A phenylalanine at the end of a helix, flanked by a glutamate and a glycine, stood at the centre of the site on this DsrE family protein from Archaeoglobaceae. Nearby leucines extended it into a nonpolar patch, bordered by acidic side chains and lysines. The binder was an antibody Fv, whose residues are labelled heavy or light and numbered sequentially along each chain. All structures and binding effects described here were predicted by computation, and none was measured.

Target sequence: MISIIIHSGEWDRIYHAFSIASTYSALDKKVKVFLTYWAIETIVRGKFDCGSEEKNEKIRKGMEEGKIKTLDEMIKLGKEFGNLEIIICSGSMEVLGIKEEELPDWVDRVGGLAEQLMEAEKVIFV

Starting antibody: VH: QVQLVQSGAEVKKPGASVKVSCKASGYTSDDYLVHWVRQAPGQGLEWMGRIYILLGVTKYAPRLQDRVTMTRDTSTSTVYMELSSLRSEDTAVYYCARLDLSLKPPGLYWGQGTTVTVSS VL: DVVMTQSPLSLPVTLGQPASISCKSSQSRPYRRNSFLLNWFQQRPGQSPRRLIYEASKRASGVPDRFSGSGSGTDFTLKISRVEAEDVGVYYCMQNVNPVRTFGQGTRLEIK

Predicted complex (target, then binder):
């Protein structure tokens, strides 16, 4: 199993981490994405910020023009292959005051870091 | 509109192999999955496996993985399913089902089915 | 392997009346709503299957609105609000949460 821990609140880093996850899923590798802190905040509150206006413009335009998949499309692709599970950190949700009903439908469950690391053969931190 | 045409009915003896083709007509990209599903007479649907066409990556049902092979020829838009060491219980209609991941919502299209009869 | 159990296996229905088909997953740990990718298929006599519902509750293109899907976790339901003669056939659920897909046994819908 491959664990991808997403901590960054930068939208393009979150996006690319999911691109890696969906690619592992397509390659028939079990992958678990673990969302923590600023990644959760960006996703739940819909903040599109890649760290600069130049990056924001390039990425937004690429999605609008169909040159790259949207985040939702990328995640659904990964789930279609059946090897992608997305877990959100319970401690992070509590610190941020985020409730389970605010989460996107594609979040599979709420969980803890220890559970994630016990099964992992590789850990990618983003 | 994607249309899937499968190869014709086959009669085989136990121990032989069968190779069923599934050809897409119309415009398509390579960003799609093809599933193979079979149905024995009077029985339900059984998932056999799938192939992701873009990468050529396969996944097979555990019961069949030692006997089934799925391949692709992207130049002809054709997918193949080969089942070896045939037994009488492999008598079924074999369907290909194509899931086009580039469509919104994803489109699922079925072939007409191929009857494979395994008898002495 | 995830076992999908349908009930009833045979469903005689009067024309114009509602019908309901249950599908239950052997997977014991519940996931969040819509995280369990469930599909419903219809197979009319002598035809290839076709998808009616994907992601538990979304109708596929060209499917009449009398068909609806619901459920989450391990329990899912297909409903037909008013059964028509063309609805005769066998209905299957299928899970696609993991790479090995599995179908339910099928539910044969017949007109009384």
């Amino acid at each position: 199993m491959i664990s991808i821990i997403i901590h960054s609140g930068e939208w393009d880093r979150i996006y690319h981490a999911f691109s890696i996850a969906s690619t592992y899923s397509a390659l028939d590798k079990k992958v678990k994405v673990f969302l923590t802190y600023w990644a959760i905040e960006t996703i739940v509150r819909g903040k599109f910020d890649c760290g600069s206006e130049e990056k924001n413009e390039k990425i937004r335009k690429g999605m609008e023009e169909g040159k790259i998949k949207t985040l939702d499309e990328m995640i659904k692709l990964g789930k279609e292959f059946g090897n992608l599970e997305i877990i959100i950190c319970s401690g992070s949700m509590e610190v941020l005051g985020i409730k389970e009903e605010e989460l996107p439908d594609w979040v599979d469950r709420v969980g803890g870091l220890a559970e994630q690391l016990m099964e992992a053969e590789k850990v990618i931190f983003v | 509109q994607v249309q899937l045409v499968q190869s014709g009915a086959e009669v085989k003896k136990p121990g032989a192999s069968v190779k069923v083709s599934c050809k897409a007509s119309g415009y398509t990209s390579d960003d799609y999955l093809v599933h193979w599903v079979r149905q024995a007479p009077g029985q339900g649907l059984e998932w056999m496996g799938r192939i992701y066409i873009l990468l050529g990556v396969t996944k097979y049902a555990p019961r069949l993985q030692d006997r089934v092979t799925m391949t692709r020829d992207t130049s002809t838009s054709t997918v193949y399913m080969e089942l070896s060491s045939l037994r009488s219980e492999d008598t079924a209609v074999y369907y290909c089902a194509r899931l086009d991941l580039s469509l919104k919502p994803p489109g699922l299209y079925w072939g007409q089915g191929t009857t494979v009869t395994v008898s002495s | 392997d995830v076992v999908m159990t349908q009930s009833p296996l045979s469903l005689p229905v009067t024309l114009g009346q509602p019908a309901s088909i249950s599908c239950k997953s052997s997977q014991s740990r519940p996931y969040r709503r819509n995280s369990f990718l469930l599909n419903w298929f219809q197979q009319r006599p002598g035809q290839s299957p076709r998808r009616l519902i994907y992601e538990a509750s979304k109708r596929a293109s060209g499917v009449p609105d009398r068909f609806s899907g619901s459920g989450s976790g391990t329990d899912f339901t297909l409903k037909i609000s008013r059964v028509e003669a063309e609805d005769v056939g066998v209905y299957y659920c299928m899970q696609n949460v993991n790479p090995v897909r599995t179908f339910g046994q099928g539910t044969r819908l017949e007109i009384k």

In the starting model, heavy L33, R50 and Y52 surrounded that phenylalanine, target F81, while light N96 and R101 formed hydrogen bonds with its neighbour E80. Farther out, heavy D31, K59 and K104 made salt bridges with target K69, D28 and E73, respectively. Each step applied a set of swaps to the parent sequence, meaning the best design up to that point, and was judged against it.

Step 1 combined heavy L99F and L101F with light R29E and R101G, and the variant ranked lower. Both phenylalanines kept the contacts of the leucines, at target L77 and E80. Glycine at light 101, however, gave up the salt bridge to E80 and the hydrogen bond to its backbone. Leaving that carboxylate without its positive partner was a plausible cost, though the swaps were not tested separately.

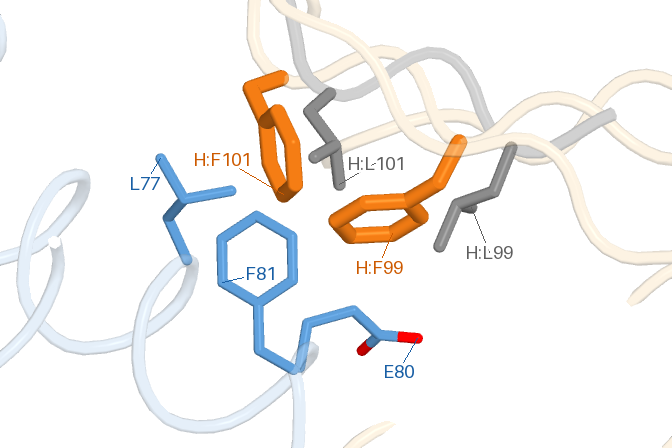
Heavy L99F and L101F beside target L77, E80 and F81, with old side chains in gray, new ones in orange and target residues in blue. The close-ups each come from a single predicted structure, whose polar contacts are dashed; the text counts only contacts that most of the models share.

Heavy Y52T and light R33Y, in step 2, gave a far poorer predicted binder. Heavy Y52 had rested against target A26 and F81, whereas light R33 had only grazed target D105. Threonine may have been too small to replace the ring, but the variant could not be placed reliably, so its contacts were unknown.

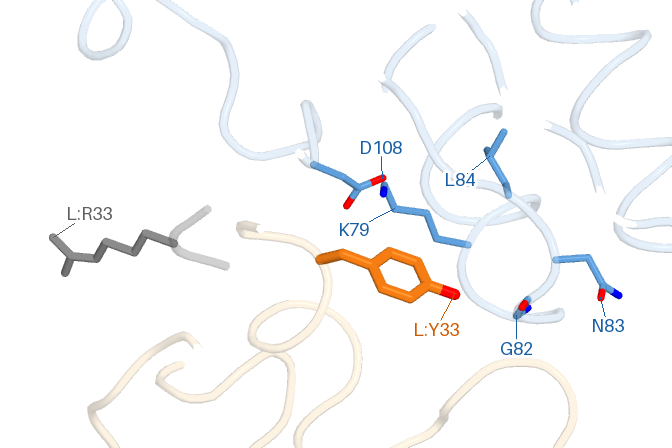
Light R33Y, laid onto the parent's pose, near target K79, G82, N83, L84 and D108.

In step 3, heavy R50Y and K59A were predicted to weaken binding greatly. The tyrosine reproduced the arginine's packing and backbone hydrogen bond at target F81, but alanine lost the lysine's salt bridge to target D28. Heavy L101 and light N96 also let go of target E80. The penalty could have come from the missing charge pair, from disturbance around E80, or from both.

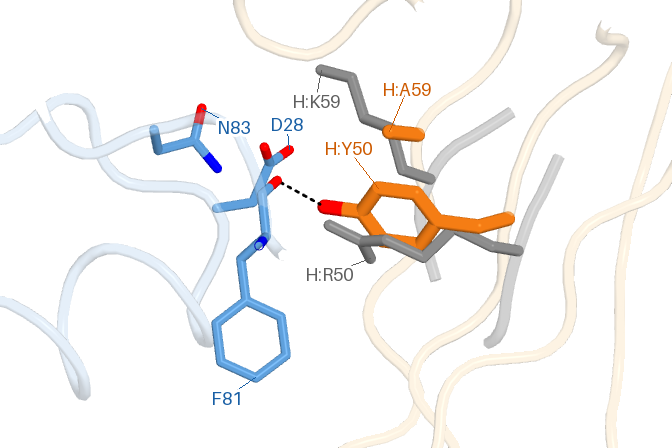
Heavy R50Y and K59A with target D28, F81 and N83.

Step 4 paired light R29N with light R101S and ranked far lower. Light 29 had no stable contact before or after. Serine at light 101, like glycine earlier, lost both links to target E80, which strengthened the inference that the arginine mattered. Light R32 also shed backbone hydrogen bonds to target E100 and V107, however, and both variants had altered light R29.

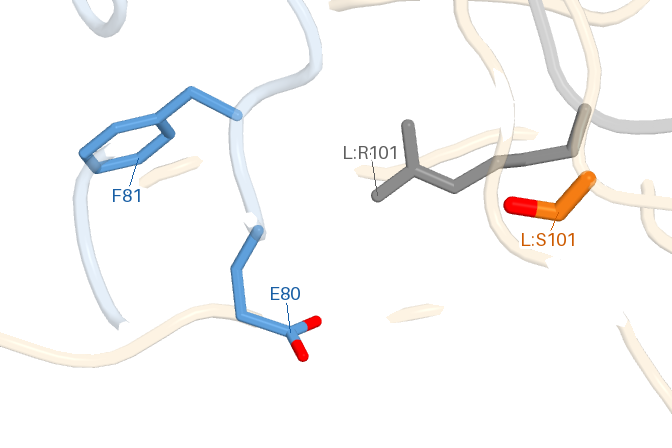
Light R101S next to target E80 and F81.

With heavy P106F and light N98T, step 5 produced a better predicted binder. The proline had made no lasting contact, while the phenylalanine lay against target K76 and E80, charged residues whose methylene groups offer a ring some nonpolar surface. Nearby, heavy L101 shifted from target E80 to F81, heavy L33 left E80, and heavy L55 reached target L27. Light 98 merely brushed target G82 in either form, making the new ring the likelier contributor. Both swaps entered the parent sequence.

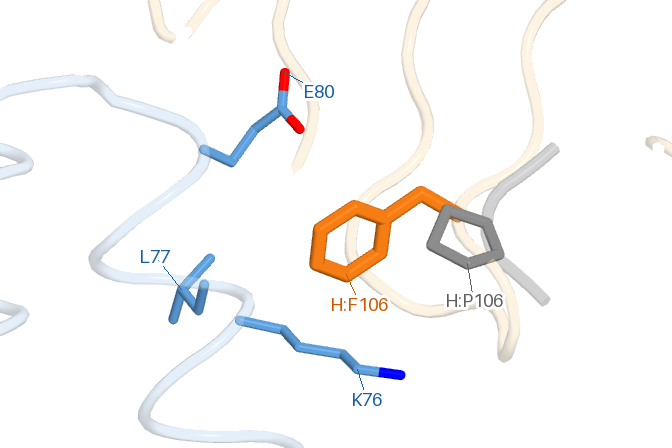
Heavy P106F alongside target K76, L77 and E80.

Heavy L55F and F106L, the swaps of step 6, were expected to hurt. Heavy 55 stayed on target L27, but leucine at heavy 106 touched only target E80 and no longer K76. This fitted the idea that the broader aromatic face had been useful, although heavy K59 also lost its packing against target D28.

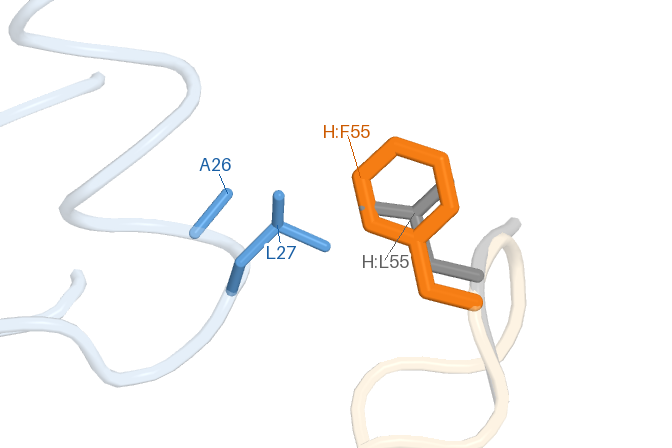
Heavy L55F near target A26 and L27.

Step 7 introduced light R32I and S35Y and left the ranking about the same. The isoleucine traded a hydrogen bond to the backbone of target E100 for packing against E100, R109 and V110, while the main-chain hydrogen bond to target D108 survived. The tyrosine found no steady partner. Polar and nonpolar contacts seemed roughly interchangeable here, and the parent sequence was retained.

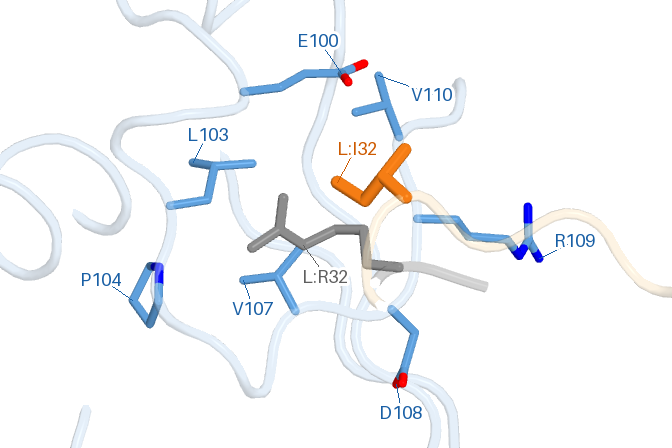
Light R32I among target E100, V107, D108, R109 and V110.

The step 8 variant, carrying heavy R50K, Y52I and L99F with light Y31D, was expected to be a much weaker binder. Lysine kept the hydrogen bond to the backbone of target F81 but no longer packed against that residue. Isoleucine still met target A26 and F81, the phenylalanine added target L77, and the aspartate remained peripheral. Elsewhere, heavy L101 left F81, heavy V57 left target L27, and heavy K104 lost its salt bridge. A looser enclosure of F81 was one possible explanation.

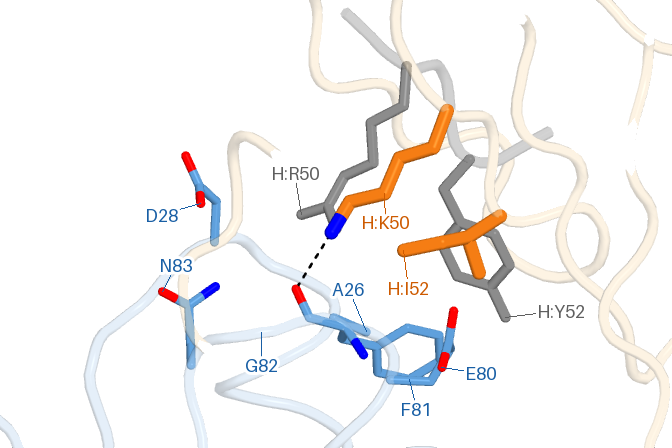
Heavy R50K and Y52I with target A26, D28 and E80 through N83.

Heavy K104N and light N34K made little predicted difference in step 9. The asparagine replaced a salt bridge to target E73 with a hydrogen bond, while the new lysine formed a salt bridge with target D105. One change may have offset the other, or neither may have mattered much. Neither was kept.

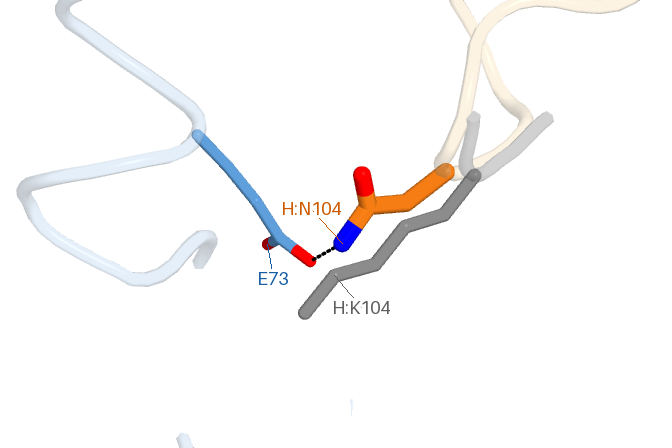
Heavy K104N beside target E73.

Step 10 brought together heavy R50I and Y52V with light R32L and V97I, giving a much poorer predicted binder. Heavy I50 lost target F81 altogether, heavy V52 held F81 but not A26, and light R101 lost its salt bridge to target E80. Light I97 made no stable contact. Light L32 lay on target R109 and V110, much as the tolerated isoleucine had, so suspicion fell mainly on the heavy swaps.

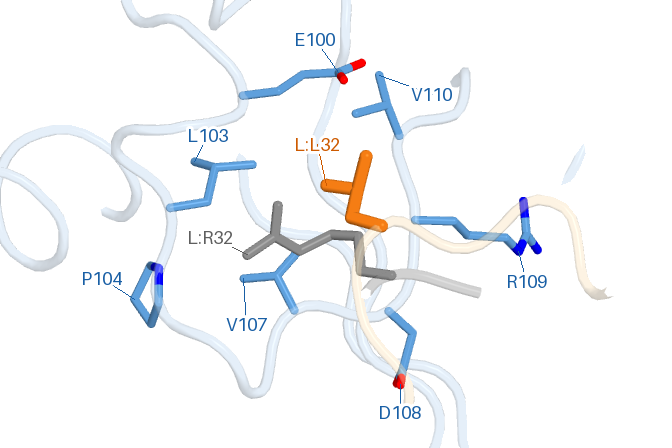
Light R32L amid target E100, V107, D108, R109 and V110.

In step 11, heavy L33R, R50Q, Y52V and L101F ranked far below the parent sequence. All four original residues had touched target F81, and the variant yielded no dependable model of the complex. Rebuilding this nonpolar enclosure, with a charge in place of one leucine, probably spoiled the fit, but no single swap could be blamed.

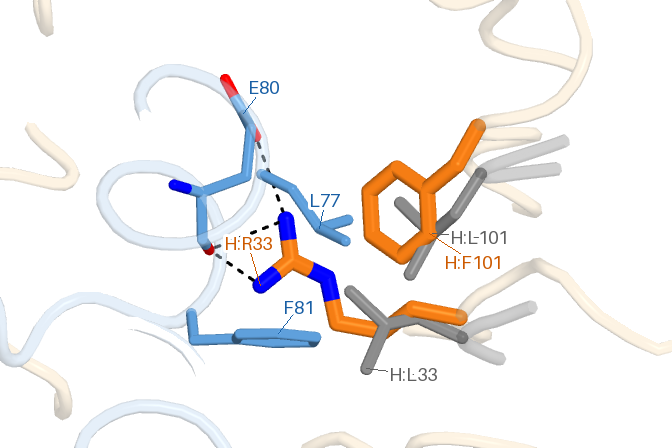
Heavy L33R and L101F with target L77, E80 and F81.

Light R32K, L37Y, V97F and T98N, in step 12, left predicted binding essentially unchanged. The tyrosine preserved the leucine's packing on target K79 and added hydrogen bonds to K79 and D108, and light F36 settled against target K76 and K79. The lysine formed a salt bridge with target E100 but released D108, and light N96 lost its hydrogen bond to target E80. Light 97 and 98 still only skimmed target G82. Gains and losses appeared to balance, and the swaps were set aside.

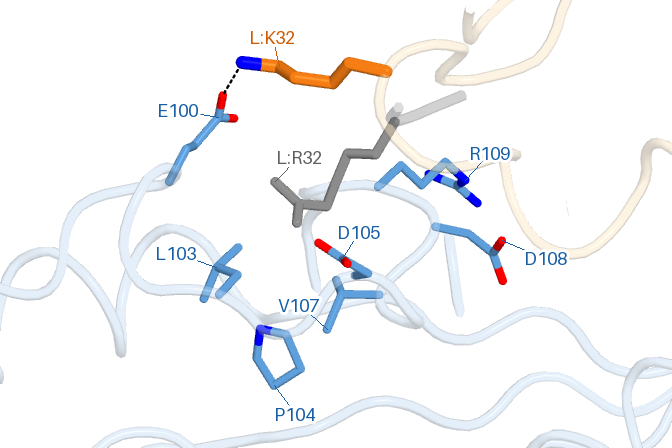
Light R32K near target E100, P104, D105 and D108.

Step 13 made the swaps heavy V57H and light R29Q, L37W and P99Y, which were predicted to weaken binding sharply. The histidine kept target L27 while adding contact with D28 and a hydrogen bond to the A26 backbone. Glutamine removed a positive charge near target R109, and the tryptophan and tyrosine stayed on target K79 and G82. Heavy Y52 and K59 lost packing against target A26 and D28, but the contacts did not account for so large a drop.

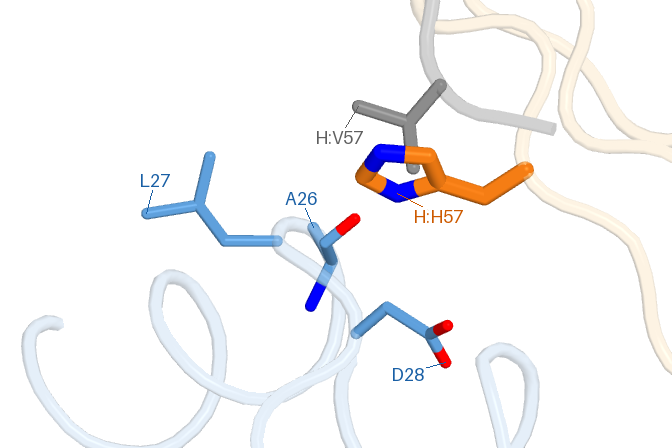
Heavy V57H alongside target A26, L27 and D28.

Heavy L103K and K104L with light Y31N and L37Y, in step 14, were predicted to strengthen binding. Heavy L104 gave up the salt bridge to target E73 and instead lay along D72, E73 and K76, with a backbone hydrogen bond to E73. Light Y37 again bonded to target K79 and D108, and light F36 again joined the interface, while heavy K103 and light N31 hardly touched the target. Heavy L101 gained a backbone hydrogen bond to target K69, whereas heavy R50 lost its hydrogen bond to F81 and heavy F106 left E80. Since light L37Y had also appeared in a neutral variant, the leucine's wider coverage of the helix may have made the difference, alone or together with the tyrosine. All four swaps passed into the parent sequence.

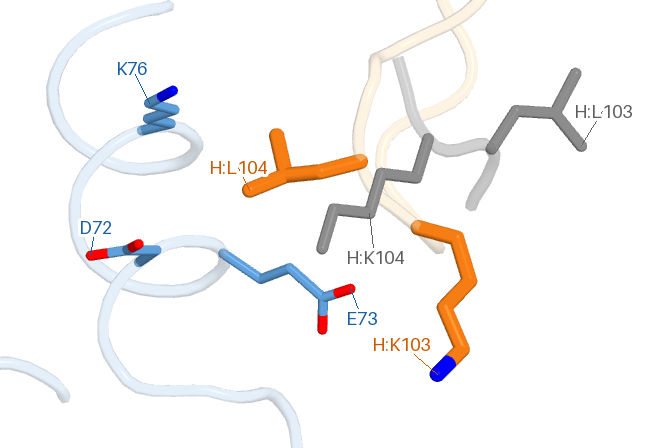
Heavy K104L and L103K with target D72, E73 and K76.

Step 15, light R32G and S35A, ranked about level with this new parent. Light R32 had by then moved into salt bridges with target E85 and D108, and glycine gave up both. Light 35 had no steady contact in either form. Such peripheral charge pairs apparently contributed little, perhaps because water competes well for them.

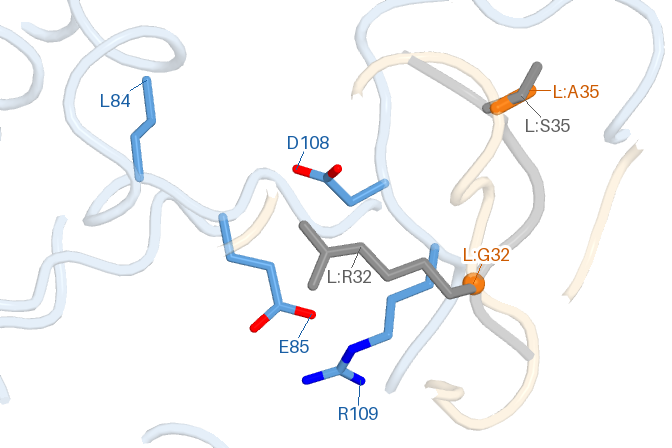
Light R32G and S35A near target L84, E85, D108 and R109.

In step 16, heavy Y52I and light P99Y were expected to hurt greatly. Isoleucine still touched target A26 and F81, but heavy R50 stopped packing on F81, although it regained the backbone hydrogen bond. The tyrosine at light 99 scarcely reached target G82, where proline had packed. Either swap could have been responsible, since every variant altering either position had ranked far lower.

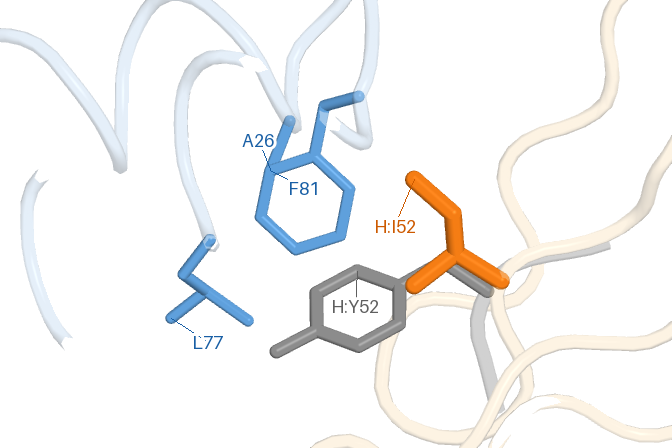
Heavy Y52I beside target A26, L77 and F81.

The best design was the one from step 14, carrying heavy L103K, K104L and P106F with light Y31N, L37Y and N98T. It was a far better predicted binder than the starting antibody, and its interface was modelled with confidence.

Final antibody: VH: QVQLVQSGAEVKKPGASVKVSCKASGYTSDDYLVHWVRQAPGQGLEWMGRIYILLGVTKYAPRLQDRVTMTRDTSTSTVYMELSSLRSEDTAVYYCARLDLSKLPFGLYWGQGTTVTVSS VL: DVVMTQSPLSLPVTLGQPASISCKSSQSRPNRRNSFYLNWFQQRPGQSPRRLIYEASKRASGVPDRFSGSGSGTDFTLKISRVEAEDVGVYYCMQNVTPVRTFGQGTRLEIK

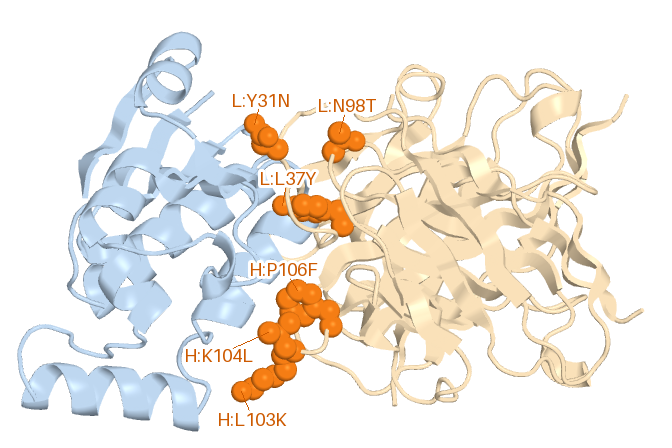
The whole final complex, with the target in pale blue, the binder in pale orange and side chains that differ from the start as orange spheres.

Taken together, the predictions favored a binder that enclosed target F81 with leucines at heavy 33 and 101, arginine at heavy 50 and tyrosine at heavy 52. They favored meeting target E80 with light R101 and N96, target D28 with heavy K59, and target G82 with the compact light P99. Improvement accompanied nonpolar side chains along the target helix around K76, namely leucine at heavy 104 and phenylalanine at heavy 106, and a tyrosine at light 37 able to bond with target K79 and D108. Because swaps always came in groups, each of these assignments remained an inference. Light 32 tolerated quite different side chains despite its many partners. The changes to avoid were replacing heavy R50 or Y52, even with similar chemistry, shrinking light R101, putting a bulky ring at light 99 and, less clearly, replacing light R29.